# A nanobody against a Flavobacterium RelE/ParE toxin

The target is a type II toxin-antitoxin system RelE/ParE family toxin from Flavobacterium: MIYKIEWTFRAEISFFEEAQFILQKWNIYEVNKFESLVENELKRLSIHPMIGNFKVDNIYSLSISEQTTLFYKINKDLSLIELLLFWNNLRNPDDLIKLL

The starting nanobody, numbered sequentially along its chain: QVQLQESGGGSVQAGGSLRLSCVASGSTSSIFRTDWYRQAPGKQRELVAGIRRLDFTLYGDFVKGRFTISRDNAKNTVYLQMDSLKPEDTAVYYCAASKGLGLESEIGYWGHGTQVTVSS

A model of the two together, with the target as the first chain:
């Protein structure tokens, strides 16, 4: 069974902010690698929605890289994965609770 | 599934301006990103500018505010406004697109390119 991937507004903004961070710190080559890594992990997720770590209320986390964690929600009735946030692991974890 | 057609290239003198257009046709609703790349003879291809969903933009370092990428969704067109052109900007400019995340991981669609020539 393949789940559909839906992006929340916050997930889109946070994904772009991570790409901008990478571009500023490194280069476009590293941005392309990050975007490809995310795409590959979302393909895995669509086939195996339960590969992340359960948190609460059907919210899961999945480590994309050492610096980025994806938070997502599963709706089994709709075969749907809702992307919630691409989190920069260097940020203050107290801010994470406010964004979820 | 997606066809990209560039236009707007040509010859200008240094300090001039050009506006490139990239018109997309076919299955365009799932395009995740659209980029402009350029390649001069003997050089590697390099990112000029990119636009993502919600109109977030990225620019190559050499751009330094001289170029602006934008999009008109009603026309399925991405523009590159190039101002203050320098001879170093002479290259073939390519439009490139990739579909939304899920099943395809690479830039999958490329236009044929349009020549930009800037004379001193």
């Amino acid at each position: 069974m393949i789940y559909k991937i839906e992006w929340t507004f916050r997930a889109e903004i946070s994904f772009f902010e991570e790409a901008q961070f990478i571009l500023q710190k490194w280069n476009i080559y590293e941005v392309n690698k990050f975007e490809s890594l995310v795409e590959n992990e979302l393909k895995r997720l669509s086939i195996h929605p339960m590969i992340g770590n359960f948190k609460v209320d059907n919210i899961y986390s999945l480590s994309i890289s050492e610096q980025t964690t994806l938070f997502y929600k599963i709706n089994k009735d709709l075969s749907l994965i809702e992307l919630l946030l691409f989190w920069n692991n260097l940020r203050n974890p107290d801010d994470l609770i406010k964004l979820l | 599934q997606v066809q990209l057609q560039e236009s707007g290239g040509g010859s200008v003198q240094a300090g001039g301006s050009l506006r490139l257009s990239c018109v997309a046709s076919g299955s365009t609703s799932s395009i995740f990103r659209t980029d402009w790349y350029r390649q001069a003879p003997g050089k590697q291809r390099e990112l000029v500018a990119g636009i993502r969903r919600l109109d977030f933009t990225l620019y190559g370092d050499f751009v330094k505010g001289r170029f602006t990428i934008s999009r008109d969704n009603a026309k399925n067109t991405v523009y590159l406004q190039m101002d203050s052109l320098k001879p170093e900007d002479t290259a073939v400019y390519y439009c490139a697109a990739s579909k939304g995340l899920g099943l395809e991981s690479e830039i999958g669609y490329w236009g044929h390119g349009t020549q930009v020539t800037v004379s001193s």

Every structure and effect on binding here is computed by a prediction model, not measured.

## CDR1 and CDR2

The thing to know about Arg33Ile/Phe56Pro is that it weakens the predicted interaction. The pair removes a CDR1 charge and a CDR2 aromatic ring, but neither the start nor this mutant docks convincingly, so contacts cannot explain the loss.

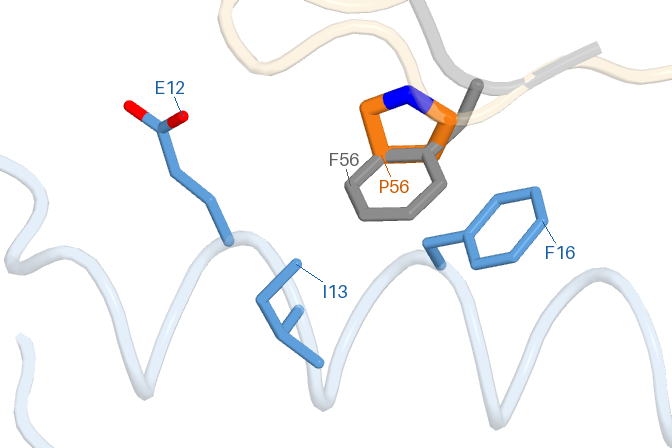
Phe56Pro near target Glu12, Ile13 and Phe16, with the old side chain gray, the new orange and target residues blue. Here and below, any dashes link polar atoms that lie close in one sampled model; some don't hold up in repeat predictions, and the text doesn't count them.

In the presence of Leu58Thr, in CDR2, predicted binding appears enhanced. A well-defined pose emerges, with Thr58 against target Leu23 and Ile28. Threonine is shorter than leucine yet still offers a methyl group, which may suit this hydrophobic patch. This becomes the best design so far.

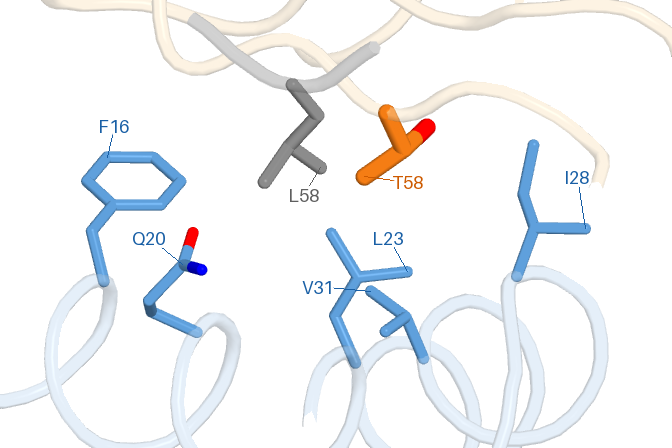
Leu58Thr with target Leu23, Ile28 and Val31.

With Arg53Thr, the binder is expected to bind far less avidly. Its Arg53, in CDR2, forms a salt bridge with target Glu12 and lies against target Phe16. Threonine has neither the charge nor the reach, which probably explains why the pose becomes unreliable.

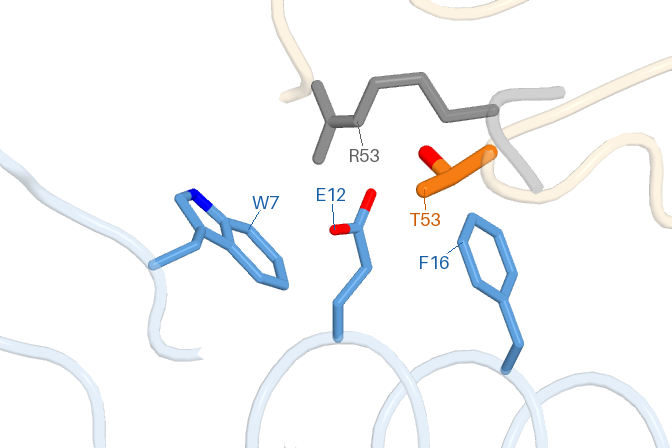
Arg53Thr overlaid on the earlier pose, with target Glu12 and Phe16.

The Thr58Glu mutant is predicted to be a much worse binder than the best design so far, and has no dependable pose. A carboxylate is presumably costly to bury where threonine meets target Leu23 and Ile28.

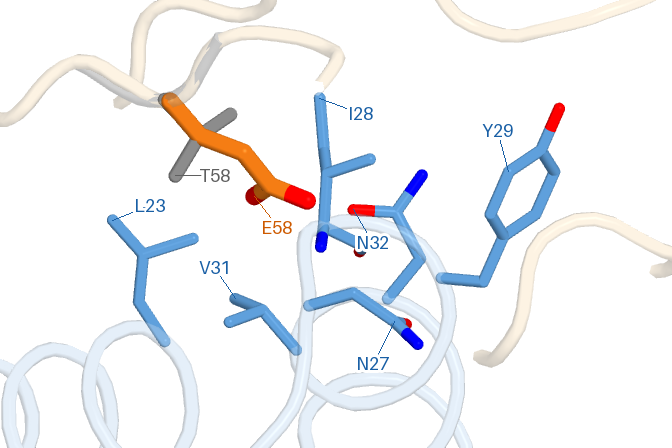
Thr58Glu overlaid on the earlier pose, with target Leu23, Ile28 and Val31.

Computed for Phe56Ile/Thr57Glu: much weaker binding. In CDR2, Phe56 covers target Phe16, Ala19 and Gln20, while Thr57 only grazes target Leu23. The mutant no longer settles convincingly. Losing the ring is the likelier cause, though the added charge could contribute.

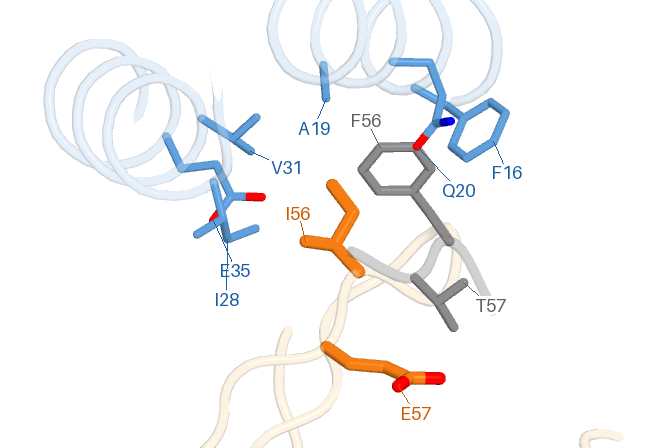
Phe56Ile/Thr57Glu with target Phe16, Ala19 and Gln20.

## The CDRs around target Glu35

The model estimates that Arg52Gln/Gly100Asp sharply diminishes binding, leaving the pose uncertain. Binder Arg52, in CDR2, rests on target Phe16, hydrogen-bonds to target Asn32 and pairs with target Glu35. Glutamine cannot make that salt bridge, while Asp100 puts an acid in CDR3 where glycine brushes target Glu39. Either swap could hurt on this acidic face.

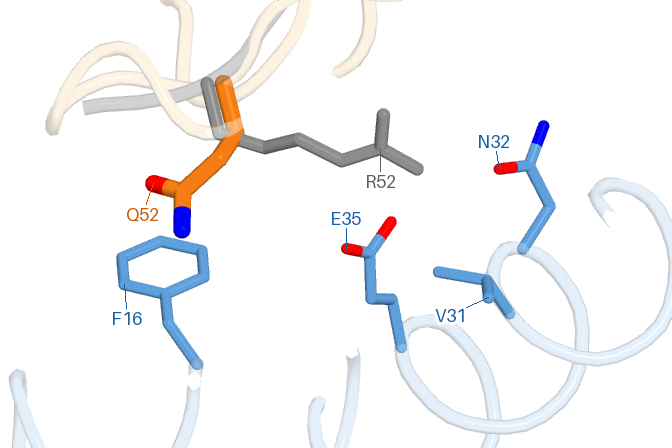
Arg52Gln overlaid on the earlier pose, with target Phe16, Asn32 and Glu35.

The thing to know about Thr58Trp is that it greatly weakens the modelled interaction. Threonine's packing on target Leu23 and Ile28 gives way to an ill-defined pose. Hydrophobicity alone seems insufficient here, and the indole is probably too bulky.

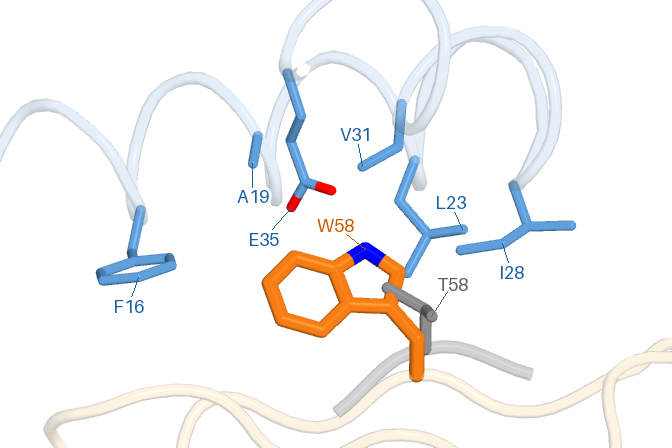
Thr58Trp with target Leu23, Ile28 and Val31.

In the presence of Phe32Tyr, computed binding appears stronger. The CDR1 phenylalanine sits against target Phe15, Phe16 and Glu35. Tyrosine gives up Phe15, keeps the other two and adds a hydrogen bond to Glu35. Its hydroxyl plausibly suits this boundary between aromatic and acidic surface, and the swap is kept.

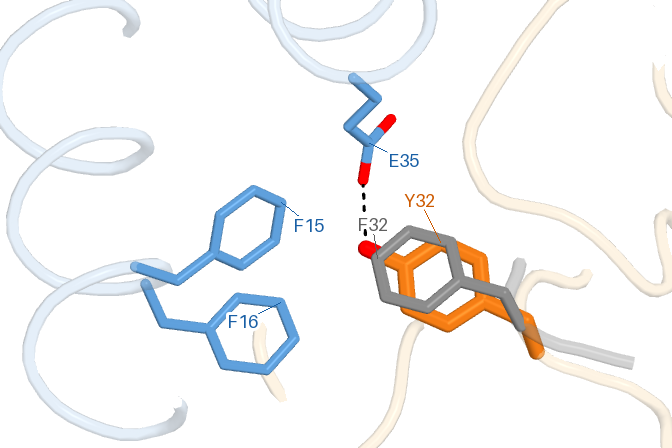
Phe32Tyr with target Phe15, Phe16 and Glu35.

With Thr57Lys/Tyr59Val, the binder may well bind more avidly, by the model's estimate. Before and after, these CDR2 positions only skim target Leu23 and Ile28, respectively. Between them, however, binder Thr58 now also reaches target Val31, so the benefit may be indirect. Both swaps go forward, and neither can be credited alone.

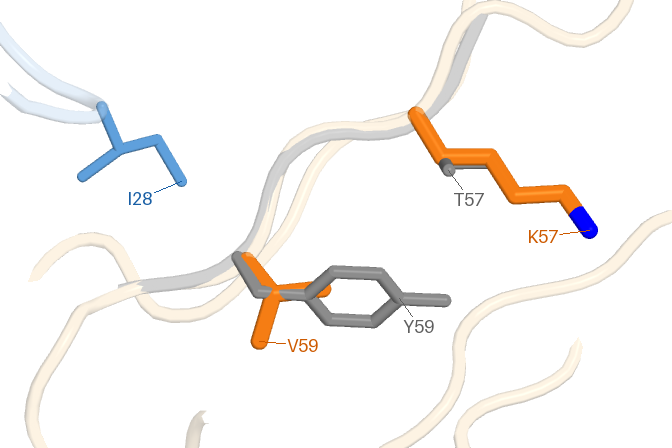
Thr57Lys/Tyr59Val with target Ile28.

The Arg33Asn/Arg53Leu mutant comes out as a far worse predicted binder than the best design so far. Binder Arg33 pairs with target Glu35, and Arg53 with target Glu12. Both salt bridges go, along with any trustworthy pose. This fits the earlier Arg53Thr result but leaves Arg33's own share unknown.

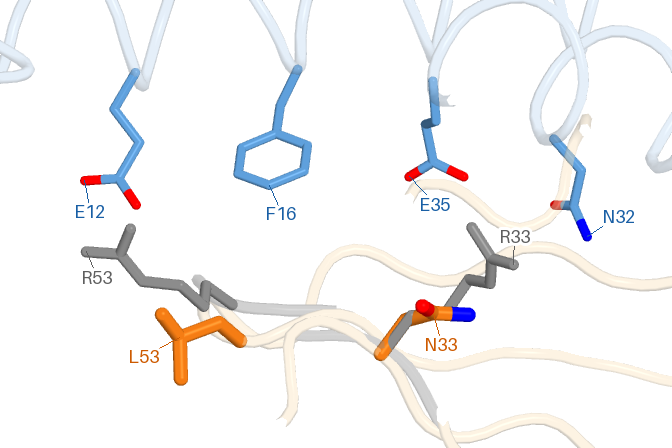
Arg33Asn/Arg53Leu overlaid on the earlier pose, with target Glu12, Phe16, Asn32 and Glu35.

## CDR3 and the CDR2 packing surface

Computed for Gly102Ser: essentially unaltered binding. In CDR3, glycine's backbone hydrogen bond to target Glu39 is replaced by serine packing on, and hydrogen-bonding to, target Ser36. Binder Arg33 gains a hydrogen bond to target Asn32, but binder Tyr32, Thr58 and Leu101 lose packing on target Glu35, Val31 and Trp7, respectively. The changes seem to cancel, and glycine stays.

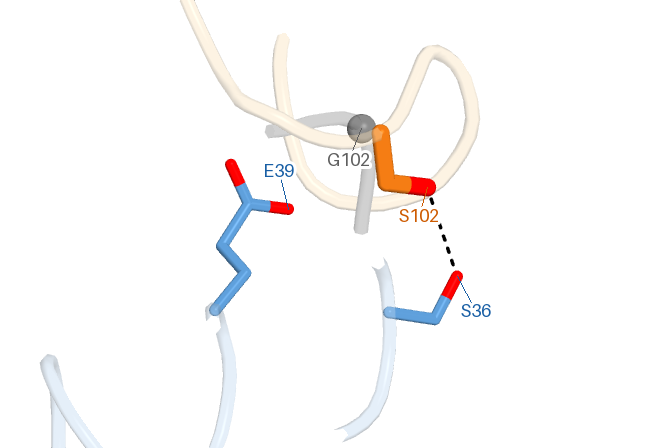
Gly102Ser with target Ser36 and Glu39.

The model estimates that the reversion Thr58Leu diminishes binding. Leucine meets the same target residues, Leu23, Ile28 and Val31. Binder Arg52 gains packing on target Glu35 as Tyr32 loses it, and framework Leu47 loses both its packing and its backbone hydrogen bond with target Tyr29. The larger side chain may push the framework away, consistent with threonine also outperforming glutamate and tryptophan.

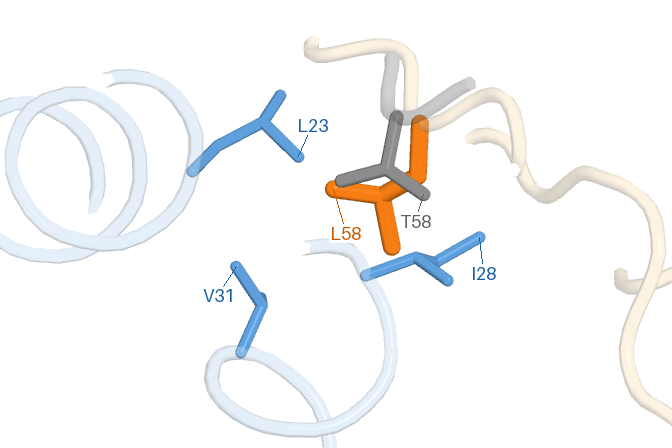
Thr58Leu with target Leu23, Ile28 and Val31.

The thing to know about Ile107Gly is that it leaves the predicted interaction about the same. Neither residue at this CDR3 position holds a steady target contact. Binder Arg33 picks up its hydrogen bond to target Asn32, while Tyr32 stops packing on target Glu35. The swap is not adopted.

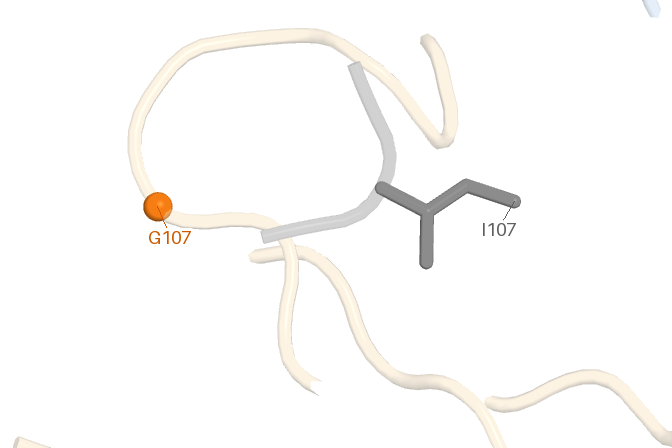
Ile107Gly, with the old binder overlaid on the new pose and no target residue close enough to draw.

In the presence of Phe56Leu, modelled binding appears greatly diminished. Leucine only brushes target Phe16, Ala19 and Gln20, where phenylalanine packs well. Binder Arg52 also slips off target Phe16, and Leu54 off target Glu12. The broad ring seems to seat much of CDR2, which would also fit the poor mutants carrying proline or isoleucine here.

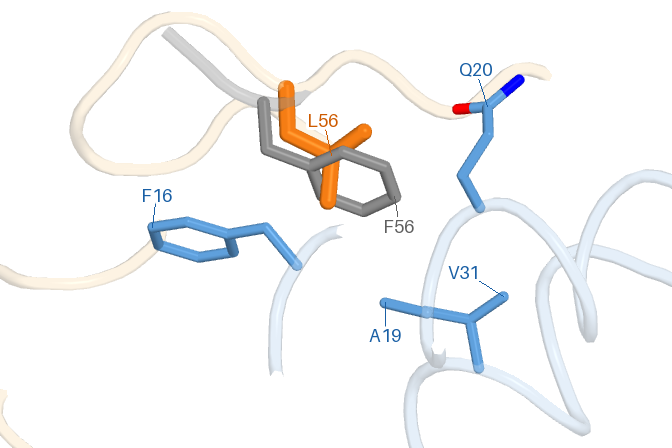
Phe56Leu with target Phe16, Ala19 and Gln20.

## CDR1 and CDR3

With Tyr32Asn/Leu101Ile/Ser105Asp, the binder is expected to bind much less avidly. Asparagine in CDR1 keeps none of tyrosine's contacts with target Phe16 and Glu35. In CDR3, Ile101 still meets target Trp7, Phe15 and Glu35, but loses leucine's packing on Val38 and Glu39 and its backbone hydrogen bond to Glu39. Binder position 105 has no steady contact either way. The shorter reach at 32 and 101 is the likely problem, though the three effects cannot be separated.

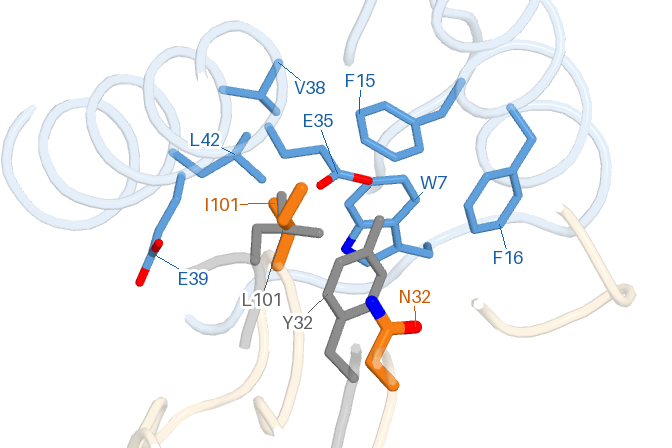
Tyr32Asn and Leu101Ile with target Phe16, Glu35, Val38 and Glu39.

The Ser30Asn/Gly102Ser/Ile107Gly mutant is predicted to be a better binder than the best design so far. Binder positions 30, in CDR1, and 107 have no persistent contact before or after, and Ser102 trades glycine's bond to target Glu39 for packing on target Ser36. Binder Arg33 gains the hydrogen bond to target Asn32, while Thr58 loses target Val31 and Leu101 loses target Trp7. These contacts do not explain the gain. Both CDR3 swaps are neutral alone, so Ser30Asn or the combination may be responsible. All three are kept.

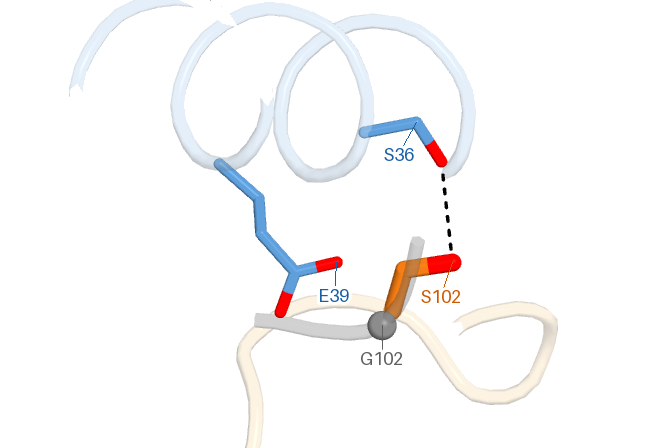
Gly102Ser with target Ser36 and Glu39.

## The whole interface

The best design overall carries Ser30Asn/Phe32Tyr/Thr57Lys/Leu58Thr/Tyr59Val/Gly102Ser/Ile107Gly, docks with confidence and is predicted to bind far better than the start: QVQLQESGGGSVQAGGSLRLSCVASGSTSNIYRTDWYRQAPGKQRELVAGIRRLDFKTVGDFVKGRFTISRDNAKNTVYLQMDSLKPEDTAVYYCAASKGLSLESEGGYWGHGTQVTVSS

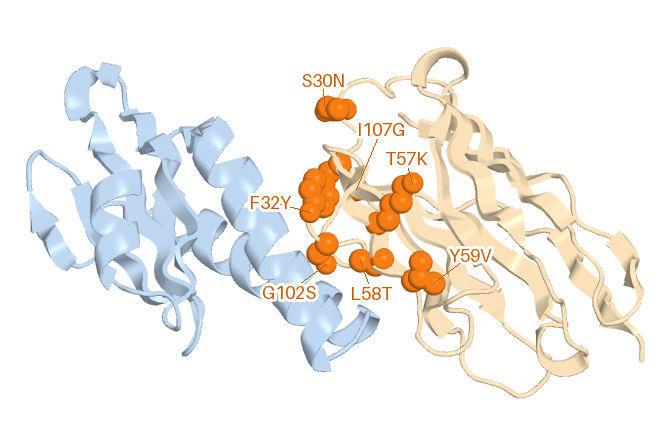
The final complex, target pale blue and binder pale orange, with side chains that differ from the start as orange spheres.

On this largely helical face, the predictions favor arginines opposite the target's acids: binder Arg53 at Glu12, and Arg33 and Arg52 at Glu35 and Asn32. Only Arg53 is tested alone. They also favor aromatic rings around target Phe16, with binder Phe56 extending over Ala19 and Gln20, and Tyr32 hydrogen-bonding to Glu35.

Against target Leu23 and Ile28, binder position 58 does best with a small, uncharged threonine, which seems to let framework Leu47 reach target Tyr29. In CDR3, Leu101 spans target Phe15, Glu35, Val38 and Glu39, while Ser102 touches target Ser36 and Ser105 hydrogen-bonds to target Glu39.

The predictions argue against removing the arginines, trading Phe56 for an aliphatic residue, or putting bulk or negative charge at binder position 58. Every mutant that adds an acid fares much worse, though most carry other swaps too. Binder positions 30, 57, 59 and 107, with little or no target contact, offer more room for change.